# An antibody Fv against bacterial DsrE

A helical methionine, with lysines close by, marks this site on the bacterial sulfur reduction protein DsrE. The rest of the site spreads over neighbouring strands, loops and helices. All structures and binding effects described here are computed, and none has been measured.

Target sequence: MDKTLAFIITKDKHINYIVGLVSAAAKKNYDIKIFIMDRGVFLTENDKFISIIKKNNIGNVSVCEYSCNVNGVSSRTKEFNYASQFENAKMINKLKKHDRIVLF

Starting Fv: VH: EVQLLESGGGLVQPGGSLRLSCAASGFTFRFFDMSWVRQAPGKGLEWVSTINSNGNLTYDAESVKGRFTISRDNSKNTLYLQMNSLRAEDTAVYYCAKLGSGWFVSSEFENAAPWGQGTLVTVSS VL: QSALTQPRSVSGSPGQSVTISCTGTRSDIEELEDVSWYQQHPGKAPKVIIYDDSERPSGVPDRFSGSKSGNTASLTISGLQAEDEADYYCSADADKRMLFGGGTKVTVL

Computed backbone of the complex, before any changes:
């Protein structure tokens, strides 16, 4: 049974746990979507995180552009989608009742 | 400019194999679930197979399950369809299509991606 | 045996409106999701004219409109023109499986 598993990452603490859990989920039959906001945007500069996204071919990674600006994260990685607040709201509205959400 | 370009079609005998490719350009390929859709001569559109954006989940029409395998390479912006044990009823133009509007709606150009021109597969003795 | 039922043909005179229905045939589907409409002229690939139930891509005239209620979607073509003569297909998503209608031929009289 395949399910959408949405990771909402708001903190840069416990990066190894986040990387480990995302990597483990990628090896299972989940349709993985990742949304990164607030201080979580520092993950977009973390080589371990970028590596697991590439290795597992995870294409649905969205990063809050406003959070990047507020936290001084100016680098951009082609593997990530940098989205406005409006685009992020539309993304959340597309989650279905049976989708699972994991908050960090 | 958004483009989808199918290739790999041809004439093949029943029981034979073909591999179709679809080169995508002008949009962020890895954001979208992708499908193969076929149209037999004089007939309507028929869904064949879907692969999710991450490439880890696949969905096949019952008529092709076990014979066709969809795959993708997001680093090359390419969608594939491996077709084995081909039958006469598989004769059709095969189209590569973007499924739905995608979860990350970044641009209407990406959501309105045109269908490709298709590639003809003919299964005949 | 299409998963979505469409009329086989509809016709109208130039300047009139025509509406094409698209109705789910499966009893386990109470609401269509992610409805799209495609226009196909003879010998050509399908072209997306409506996506996300009612959204119109750039370059598609505003005389094309889509709507959806429950297990039925509709495409309306107002101000019918000769170039609108084509086959029209609807699609909907069912757990990543595309459902297609059987197609409707629009004739401009």
């Amino acid at each position: 049974m395949d399910k959408t598993l949405a990771f909402i990452i708001t903190k840069d603490k416990h990066i190894n746990y986040i990387v480990g859990l995302v990597s483990a989920a990628a090896k299972k039959n989940y349709d993985i979507k990742i949304f990164i906001m607030d201080r979580g945007v520092f993950l977009t500069e973390n080589d371990k995180f970028i590596s697991i996204i590439k290795k597992n071919n995870i294409g649905n990674v969205s990063v809050c552009e406003y959070s990047c600006n507020v936290n001084g994260v100016s680098s951009r990685t082609k593997e990530f989608n940098y989205a406005s607040q409006f685009e992020n709201a539309k993304m959340i509205n597309k989650l279905k009742k049976h989708d699972r959400i994991v908050l960090f | 400019e958004v483009q989808l370009l199918e290739s790999g079609g041809g004439l093949v005998q029943p029981g034979g194999s073909l591999r179709l490719s679809c080169a995508a350009s002008g949009f962020t390929f890895r954001f979208f679930d992708m499908s193969w859709v076929r149209q037999a001569p004089g007939k309507g559109l028929e869904w064949v197979s879907t692969i999710n954006s991450n490439g880890n989940l696949t969905y096949d029409a019952e008529s092709v399950k076990g014979r066709f395998t969809i795959s993708r390479d997001n680093s090359k912006n390419t969608l594939y369809l491996q077709m084995n044990s081909l039958r006469a009823e598989d004769t059709a133009v095969y189209y590569c299509a973007k499924l739905g509007s995608g979860w990350f709606v970044s641009s209407e150009f990406e959501n309105a991606a045109p269908w490709g021109q298709g590639t003809l597969v003919t299964v005949s003795s | 045996q299409s998963a979505l039922t469409q009329p086989r043909s509809v016709s109208g005179s130039p300047g009139q409106s025509v509406t094409i229905s698209c109705t789910g045939t499966r009893s386990d589907i109470e609401e269509l999701e992610d409805v799209s409409w495609y226009q196909q002229h003879p010998g050509k690939a399908p072209k997306v004219i409506i996506y996300d139930d009612s959204e119109r891509p750039s370059g598609v005239p505003d005389r094309f409109s889509g709507s959806k209620s429950g297990n039925t979607a509709s495409l309306t073509i107002s101000g019918l023109q000769a170039e609108d003569e084509a086959d029209y297909y609807c699609s909907a998503d069912a757990d990543k499986r595309m459902l297609f209608g059987g197609g409707t031929k629009v004739t401009v009289l």

Numbering is sequential along each chain and follows no antibody scheme. Binder residues are labelled heavy or light, and unlabelled residues belong to the target. At the start, heavy CDR-H3 lies against M91 and the adjacent strands, heavy CDR-H1 and CDR-H2 meet the regions around N60 and D31, and the light chain forms salt bridges at the edge. Each round is compared with the template, meaning the best design so far.

Round 1. Heavy L57V with light D52L is predicted to diminish binding. Heavy L57, in CDR-H2, rests against N29 and D31 in the template, while light D52, in CDR-L2, only grazes K94. The variant cannot be placed reliably on the target, so neither substitution can be singled out. The starting design remains the template.

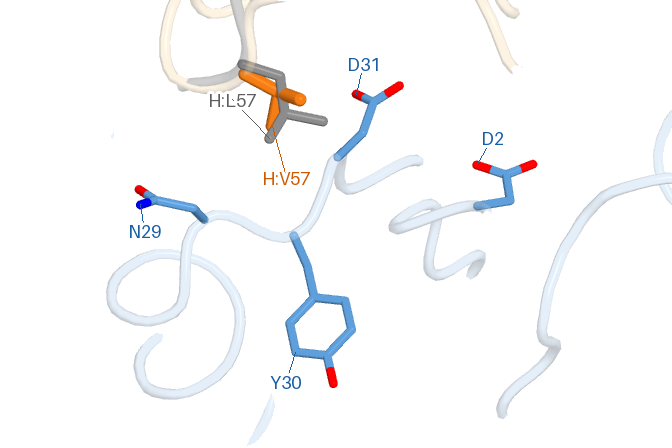
Heavy L57V near target N29 and D31, with the old side chain gray, the new one orange and target residues blue. These views use one predicted model apiece and draw its polar contacts as dashes; the discussion ignores those that don't recur across predictions.

Round 2. Light K96Y is expected to reduce affinity. This CDR-L3 lysine forms a salt bridge with D31, although it also sits near the like-charged K33. Tyrosine removes the charge and adds bulk, but its modelled position is too uncertain to show which matters. The lysine stays.

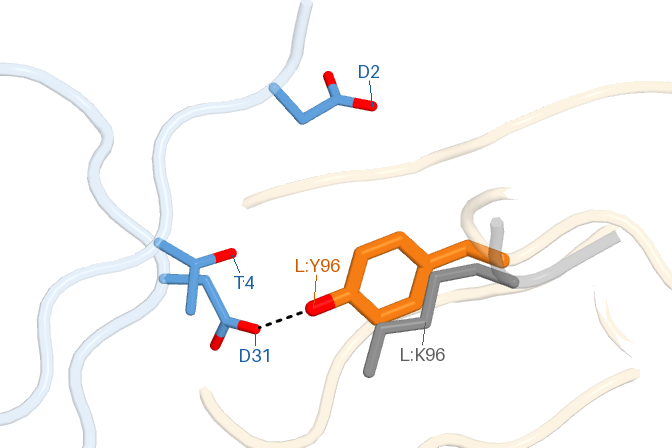
Light K96Y beside target D2, T4 and D31.

Round 3. Together, heavy F104I and light R97N are predicted to boost binding. In CDR-H3, the phenylalanine covers N60, V61, S62, N81 and M91, whereas isoleucine keeps only N60 and N81. Its neighbours gain, however: heavy W103 reaches S62, and heavy V105 reaches E87 and M91. Light position 97 has no lasting target contact in either form. Light K96 loses both its bridge to D31 and its proximity to K33, so that bridge appears dispensable. Both substitutions enter the template.

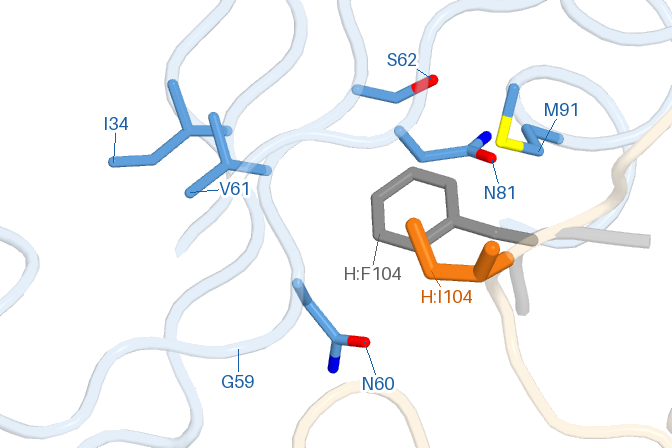
Heavy F104I among target N60, V61, S62, N81 and M91.

Round 4. The reversion heavy I104F is expected to reduce affinity. The ring regains V61, S62 and M91 but leaves N81, and heavy W103 and heavy V105 give up their new contacts. Since light N97 is retained, this round isolates the preference for isoleucine, which is kept. The smaller side chain probably lets the whole loop settle better.

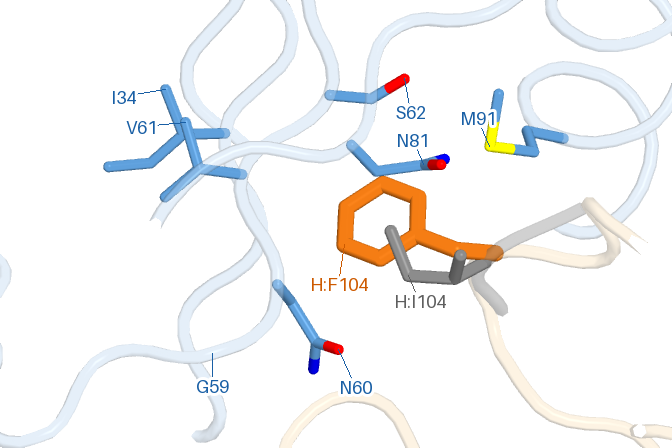
Heavy I104F against target N60, V61, S62 and M91.

Round 5. Combining heavy I104V with heavy S107Y is predicted to diminish binding sharply. Valine still meets N60 and N81, while the tyrosine, also in CDR-H3, trades a backbone hydrogen bond to E87 for packing against F86 and E87. Heavy W103 loses S62. Either the shorter valine or the bulky tyrosine could unsettle the loop, and neither is kept.

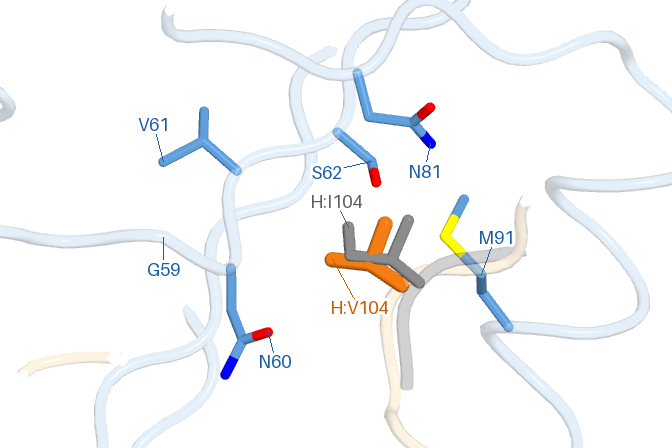
Heavy I104V near target N60 and N81.

Round 6. Affinity is expected to fall with heavy N54F. This CDR-H2 asparagine hydrogen bonds to the backbone of G59, whereas phenylalanine lies against A26, N56, N57 and I58. The rigid ring may fit too poorly to repay the lost bond, and the template is unchanged.

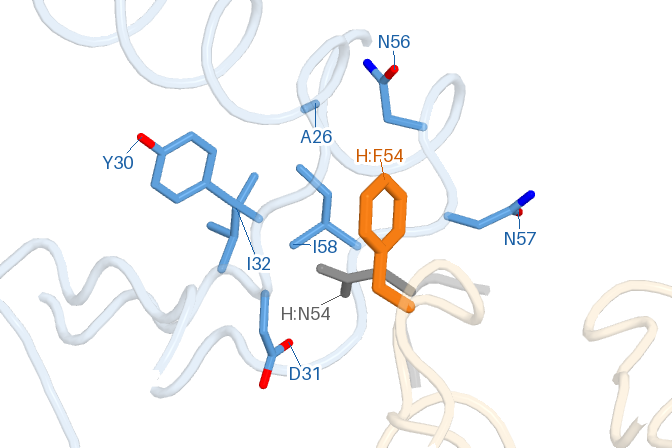
Heavy N54F near target A26, N56, N57 and I58.

Round 7. Heavy F31W paired with heavy I104F is predicted to diminish binding. In CDR-H1, tryptophan keeps the contact with N81 but loses F80. Heavy F104 again spreads over N60, V61, S62, N81 and M91, while heavy G102 loses its backbone hydrogen bond to K94. Phenylalanine here is already disfavoured on its own, so the tryptophan's share is unclear. Both are dropped.

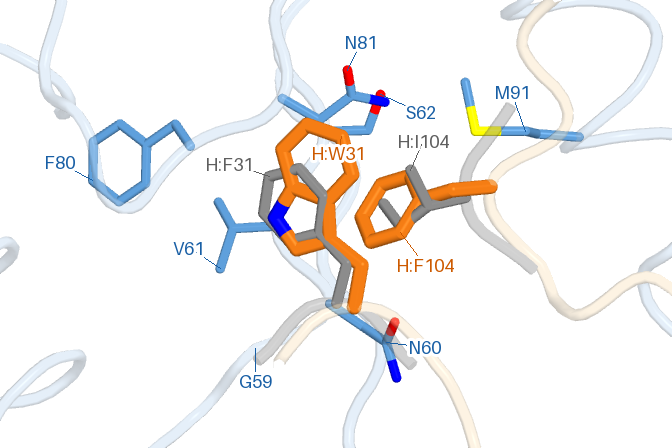
Heavy F31W and heavy I104F near target N60, F80, N81 and M91.

Round 8. Heavy N54M is expected to enhance affinity. Methionine gives up the hydrogen bond to G59 and instead nestles against D31, I32 and I58, while heavy W103 gains K94. A flexible, unbranched side chain plausibly reaches between the two isoleucines in a way the phenyl ring cannot. Heavy M54 joins the template.

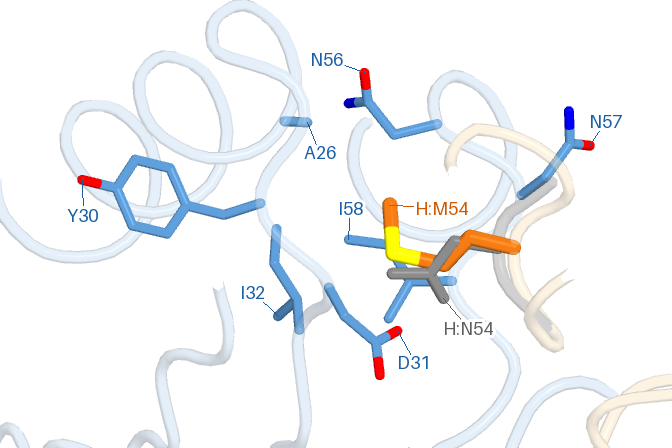
Heavy N54M beside target D31, I32 and I58.

Round 9. Heavy R30Y with light E33P leaves predicted binding about the same. In CDR-H1, tyrosine preserves the arginine's hydrogen bond to the K78 backbone and its contact with E79, though not with G59. Light E33, in CDR-L1, only brushes K97, and proline has no persistent contact. The preserved bond may explain the tolerance. The template is retained.

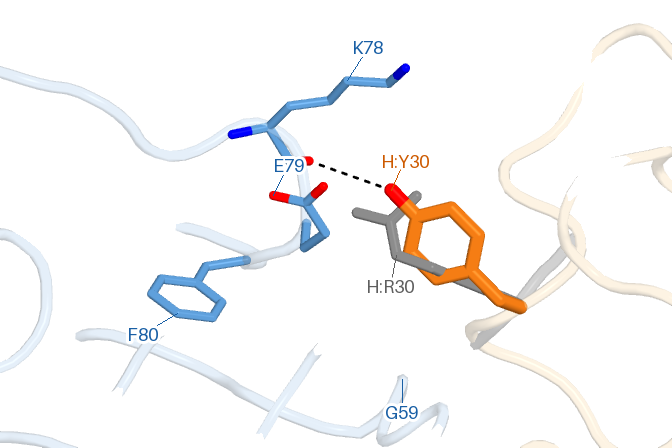
Heavy R30Y near target G59, K78 and E79.

Round 10. Heavy R30Q and heavy N56L together are expected to reduce affinity. Glutamine still touches E79 but loses G59 and the bond to K78. In CDR-H2, leucine cannot reproduce the asparagine's hydrogen bond to the Y30 backbone and only skims A26 and N29. Either missing bond could account for the result, and the pair is discarded.

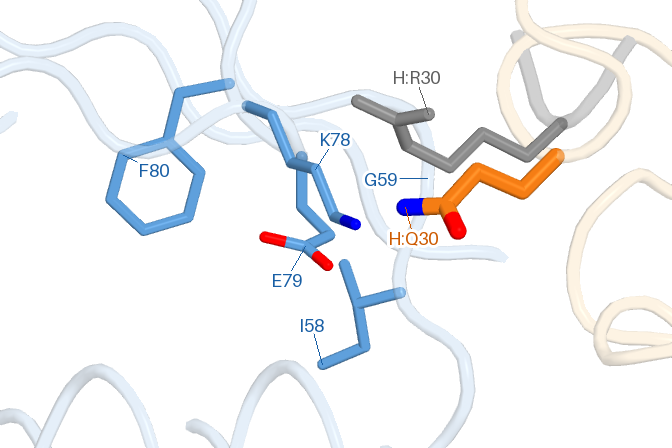
Heavy R30Q near target G59, K78 and E79.

Round 11. A large drop in predicted binding follows heavy S53N with heavy W103M. The tryptophan spans K33, I34, F35, N60, S62, M91, K94 and L95 and hydrogen bonds to the M91 backbone. Methionine retains only K33, F35 and N60, and heavy G102 loses its bond to K94. In CDR-H2, heavy N53 swaps the serine's bond to N60 for bonds to D31 and the G59 backbone. Losing the indole is the likelier cause, though it is not isolated. Neither is kept.

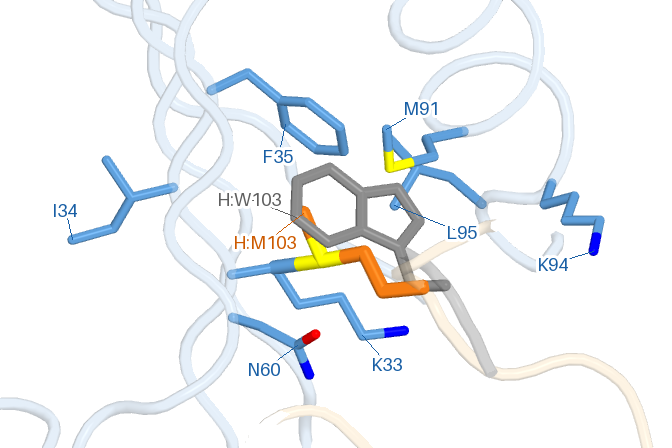
Heavy W103M among target K33, F35, N60, M91 and L95.

Round 12. Heavy S107G with light E55D is expected to have little effect on affinity. Before and after, heavy position 107 only grazes E87, and light position 55, in CDR-L2, only grazes K90. Heavy W103 loses K94 at no evident cost. These small changes at the rim are not carried forward.

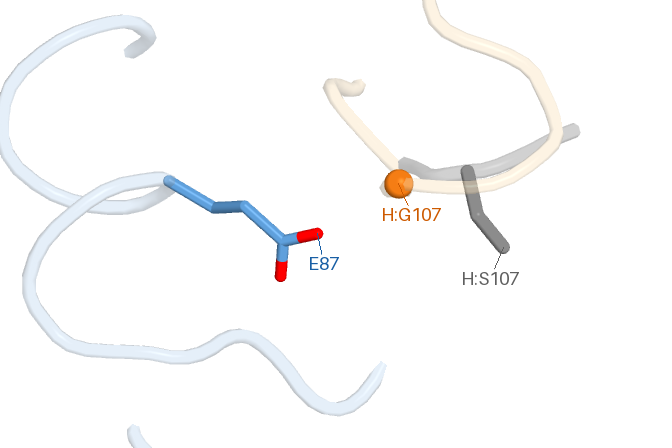
Heavy S107G next to target E87.

Round 13. Heavy F31Q plus heavy F109E is predicted to boost binding. Heavy Q31 keeps G59, releases N81 and gains a hydrogen bond to N60 through its own backbone. Heavy position 109, in CDR-H3, makes no stable target contact in either form. Light E33 and light D93 now form salt bridges with K96, and heavy I104 reaches M91, although heavy W103 loses F35, S62 and K94. Added negative charge may suit this lysine-rich face, but the credit cannot be divided. Both substitutions enter the template.

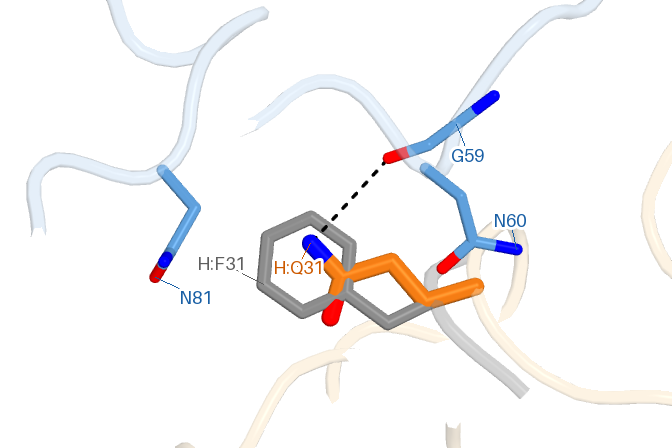
Heavy F31Q near target G59, N60 and N81.

Round 14. Heavy R30V with heavy N56D is expected to reduce affinity greatly. Valine touches G59 but cannot hydrogen bond to the K78 backbone. Aspartate loses the bond to the Y30 backbone and most of the contact with N29, perhaps because it lacks asparagine's side-chain donor. The same backbone bonds are lost as in round 10, again together, and the template stands.

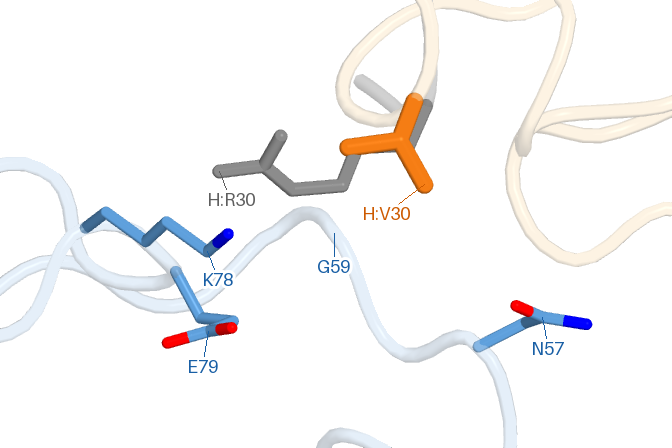
Heavy R30V near target G59 and K78.

Round 15. Predicted binding falls steeply with heavy W103Y and light E33Q. Tyrosine meets K33, L95 and K96 but misses I34, N60 and M91, including the backbone bond. Heavy G102 again lets go of K94. Light Q33, being neutral, cannot keep the salt bridge to K96. A smaller aromatic appears not to reproduce the indole's fit, although the lost charge may also contribute. Both are rejected.

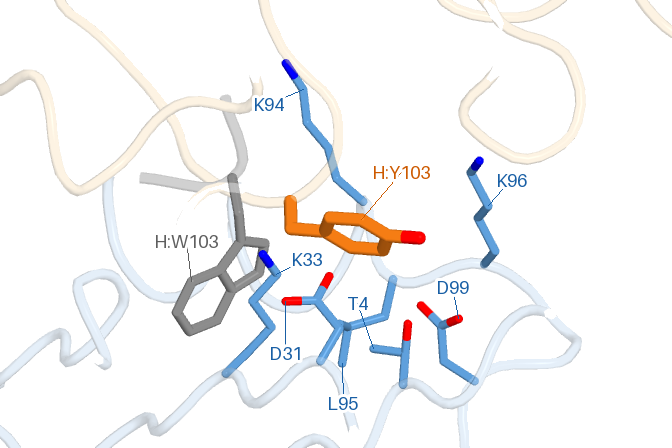
Heavy W103Y near target K33, L95 and K96.

Round 16. On its own, heavy M54H is expected to reduce affinity substantially. Methionine contacts A26, D31, I32 and I58 in this template. Histidine hydrogen bonds to the I32 backbone and touches N57 and I58, while heavy Q31 loses N60, heavy N56 loses N29 and heavy L57 loses K3. New hydrogen bonds apparently do not replace the methionine's nonpolar fit, so methionine stays.

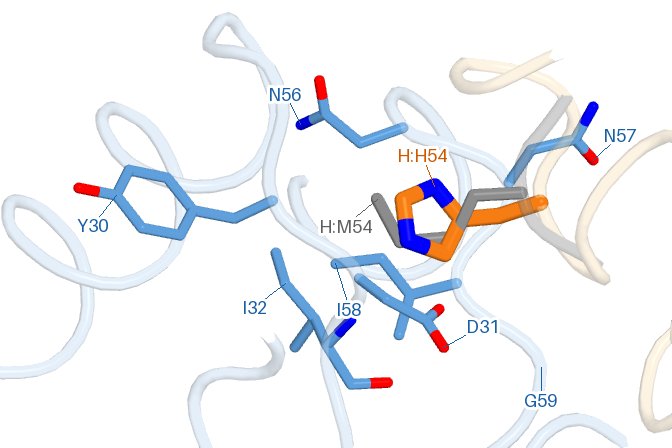
Heavy M54H beside target I32, N57 and I58.

Round 17. Heavy M54L with heavy G102R is predicted to diminish binding severely. The branched leucine reaches only I58. In CDR-H3, arginine gains a salt bridge to D99, but it loses the glycine's backbone bond to K94 and brings positive charge close to K33 and K96. Poorer packing and repulsion are both plausible causes, and neither substitution is adopted.

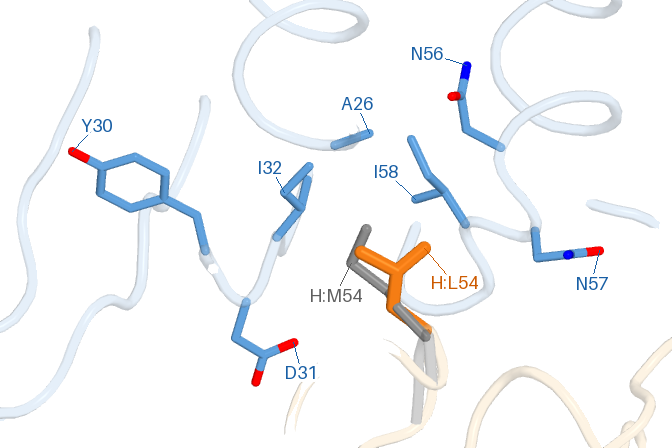
Heavy M54L near target A26, D31, I32 and I58.

Round 18. Restoring starting residues through heavy M54N and heavy I104F is expected to reduce affinity strongly. Asparagine makes backbone-mediated hydrogen bonds with N57 and G59 but abandons A26, D31, I32 and I58. Phenylalanine loses N81, and heavy W103 loses I34. The result agrees with the single substitutions of rounds 4 and 8, and the template holds.

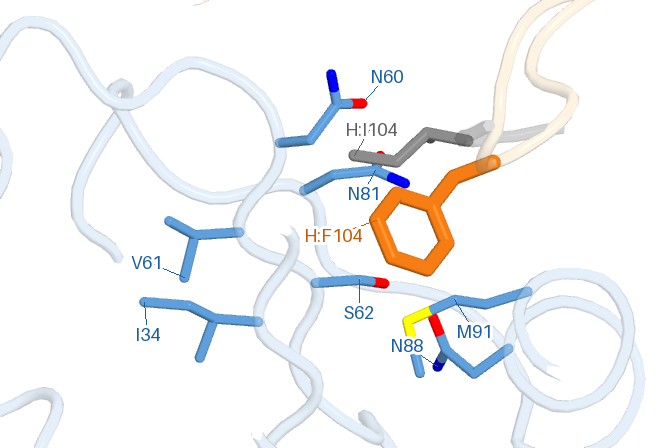
Heavy I104F near target N60, S62, N81 and M91.

The best design is the template from round 13, which carries heavy F31Q, heavy N54M, heavy F104I, heavy F109E and light R97N. Its interface is modelled with confidence, and it is predicted to bind far better than the starting Fv.

Final Fv: VH: EVQLLESGGGLVQPGGSLRLSCAASGFTFRQFDMSWVRQAPGKGLEWVSTINSMGNLTYDAESVKGRFTISRDNSKNTLYLQMNSLRAEDTAVYYCAKLGSGWIVSSEEENAAPWGQGTLVTVSS VL: QSALTQPRSVSGSPGQSVTISCTGTRSDIEELEDVSWYQQHPGKAPKVIIYDDSERPSGVPDRFSGSKSGNTASLTISGLQAEDEADYYCSADADKNMLFGGGTKVTVL

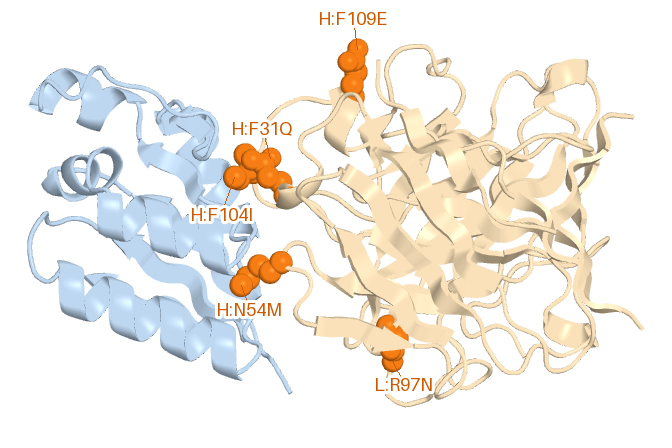
The whole final complex, with the target pale blue, the binder pale orange and side chains that differ from the start as orange spheres.

The predictions favor an interface built on heavy CDR-H3 and CDR-H2. The surface between K33 and M91 appears to want tryptophan at heavy 103, which both covers it and bonds to the M91 backbone, with glycine at heavy 102 holding K94. The best-isolated preferences are for isoleucine over phenylalanine at heavy 104, beside N60 and N81, and for flexible methionine at heavy 54, against I32 and I58.

Around this core, paired substitutions suggest keeping hydrogen bond donors for the target backbone: arginine or tyrosine at heavy 30 for K78, and asparagine at heavy 56 for Y30. The models also favor serine at heavy 53 for N60, glutamine at heavy 31 together with glutamate at heavy 109, and acidic residues at light 33 and light 93 facing K96. They argue against rings at heavy 54, a smaller residue at heavy 103 and tyrosine at light 96, and more tentatively against bulk at heavy 107 or added positive charge near K33 and K96.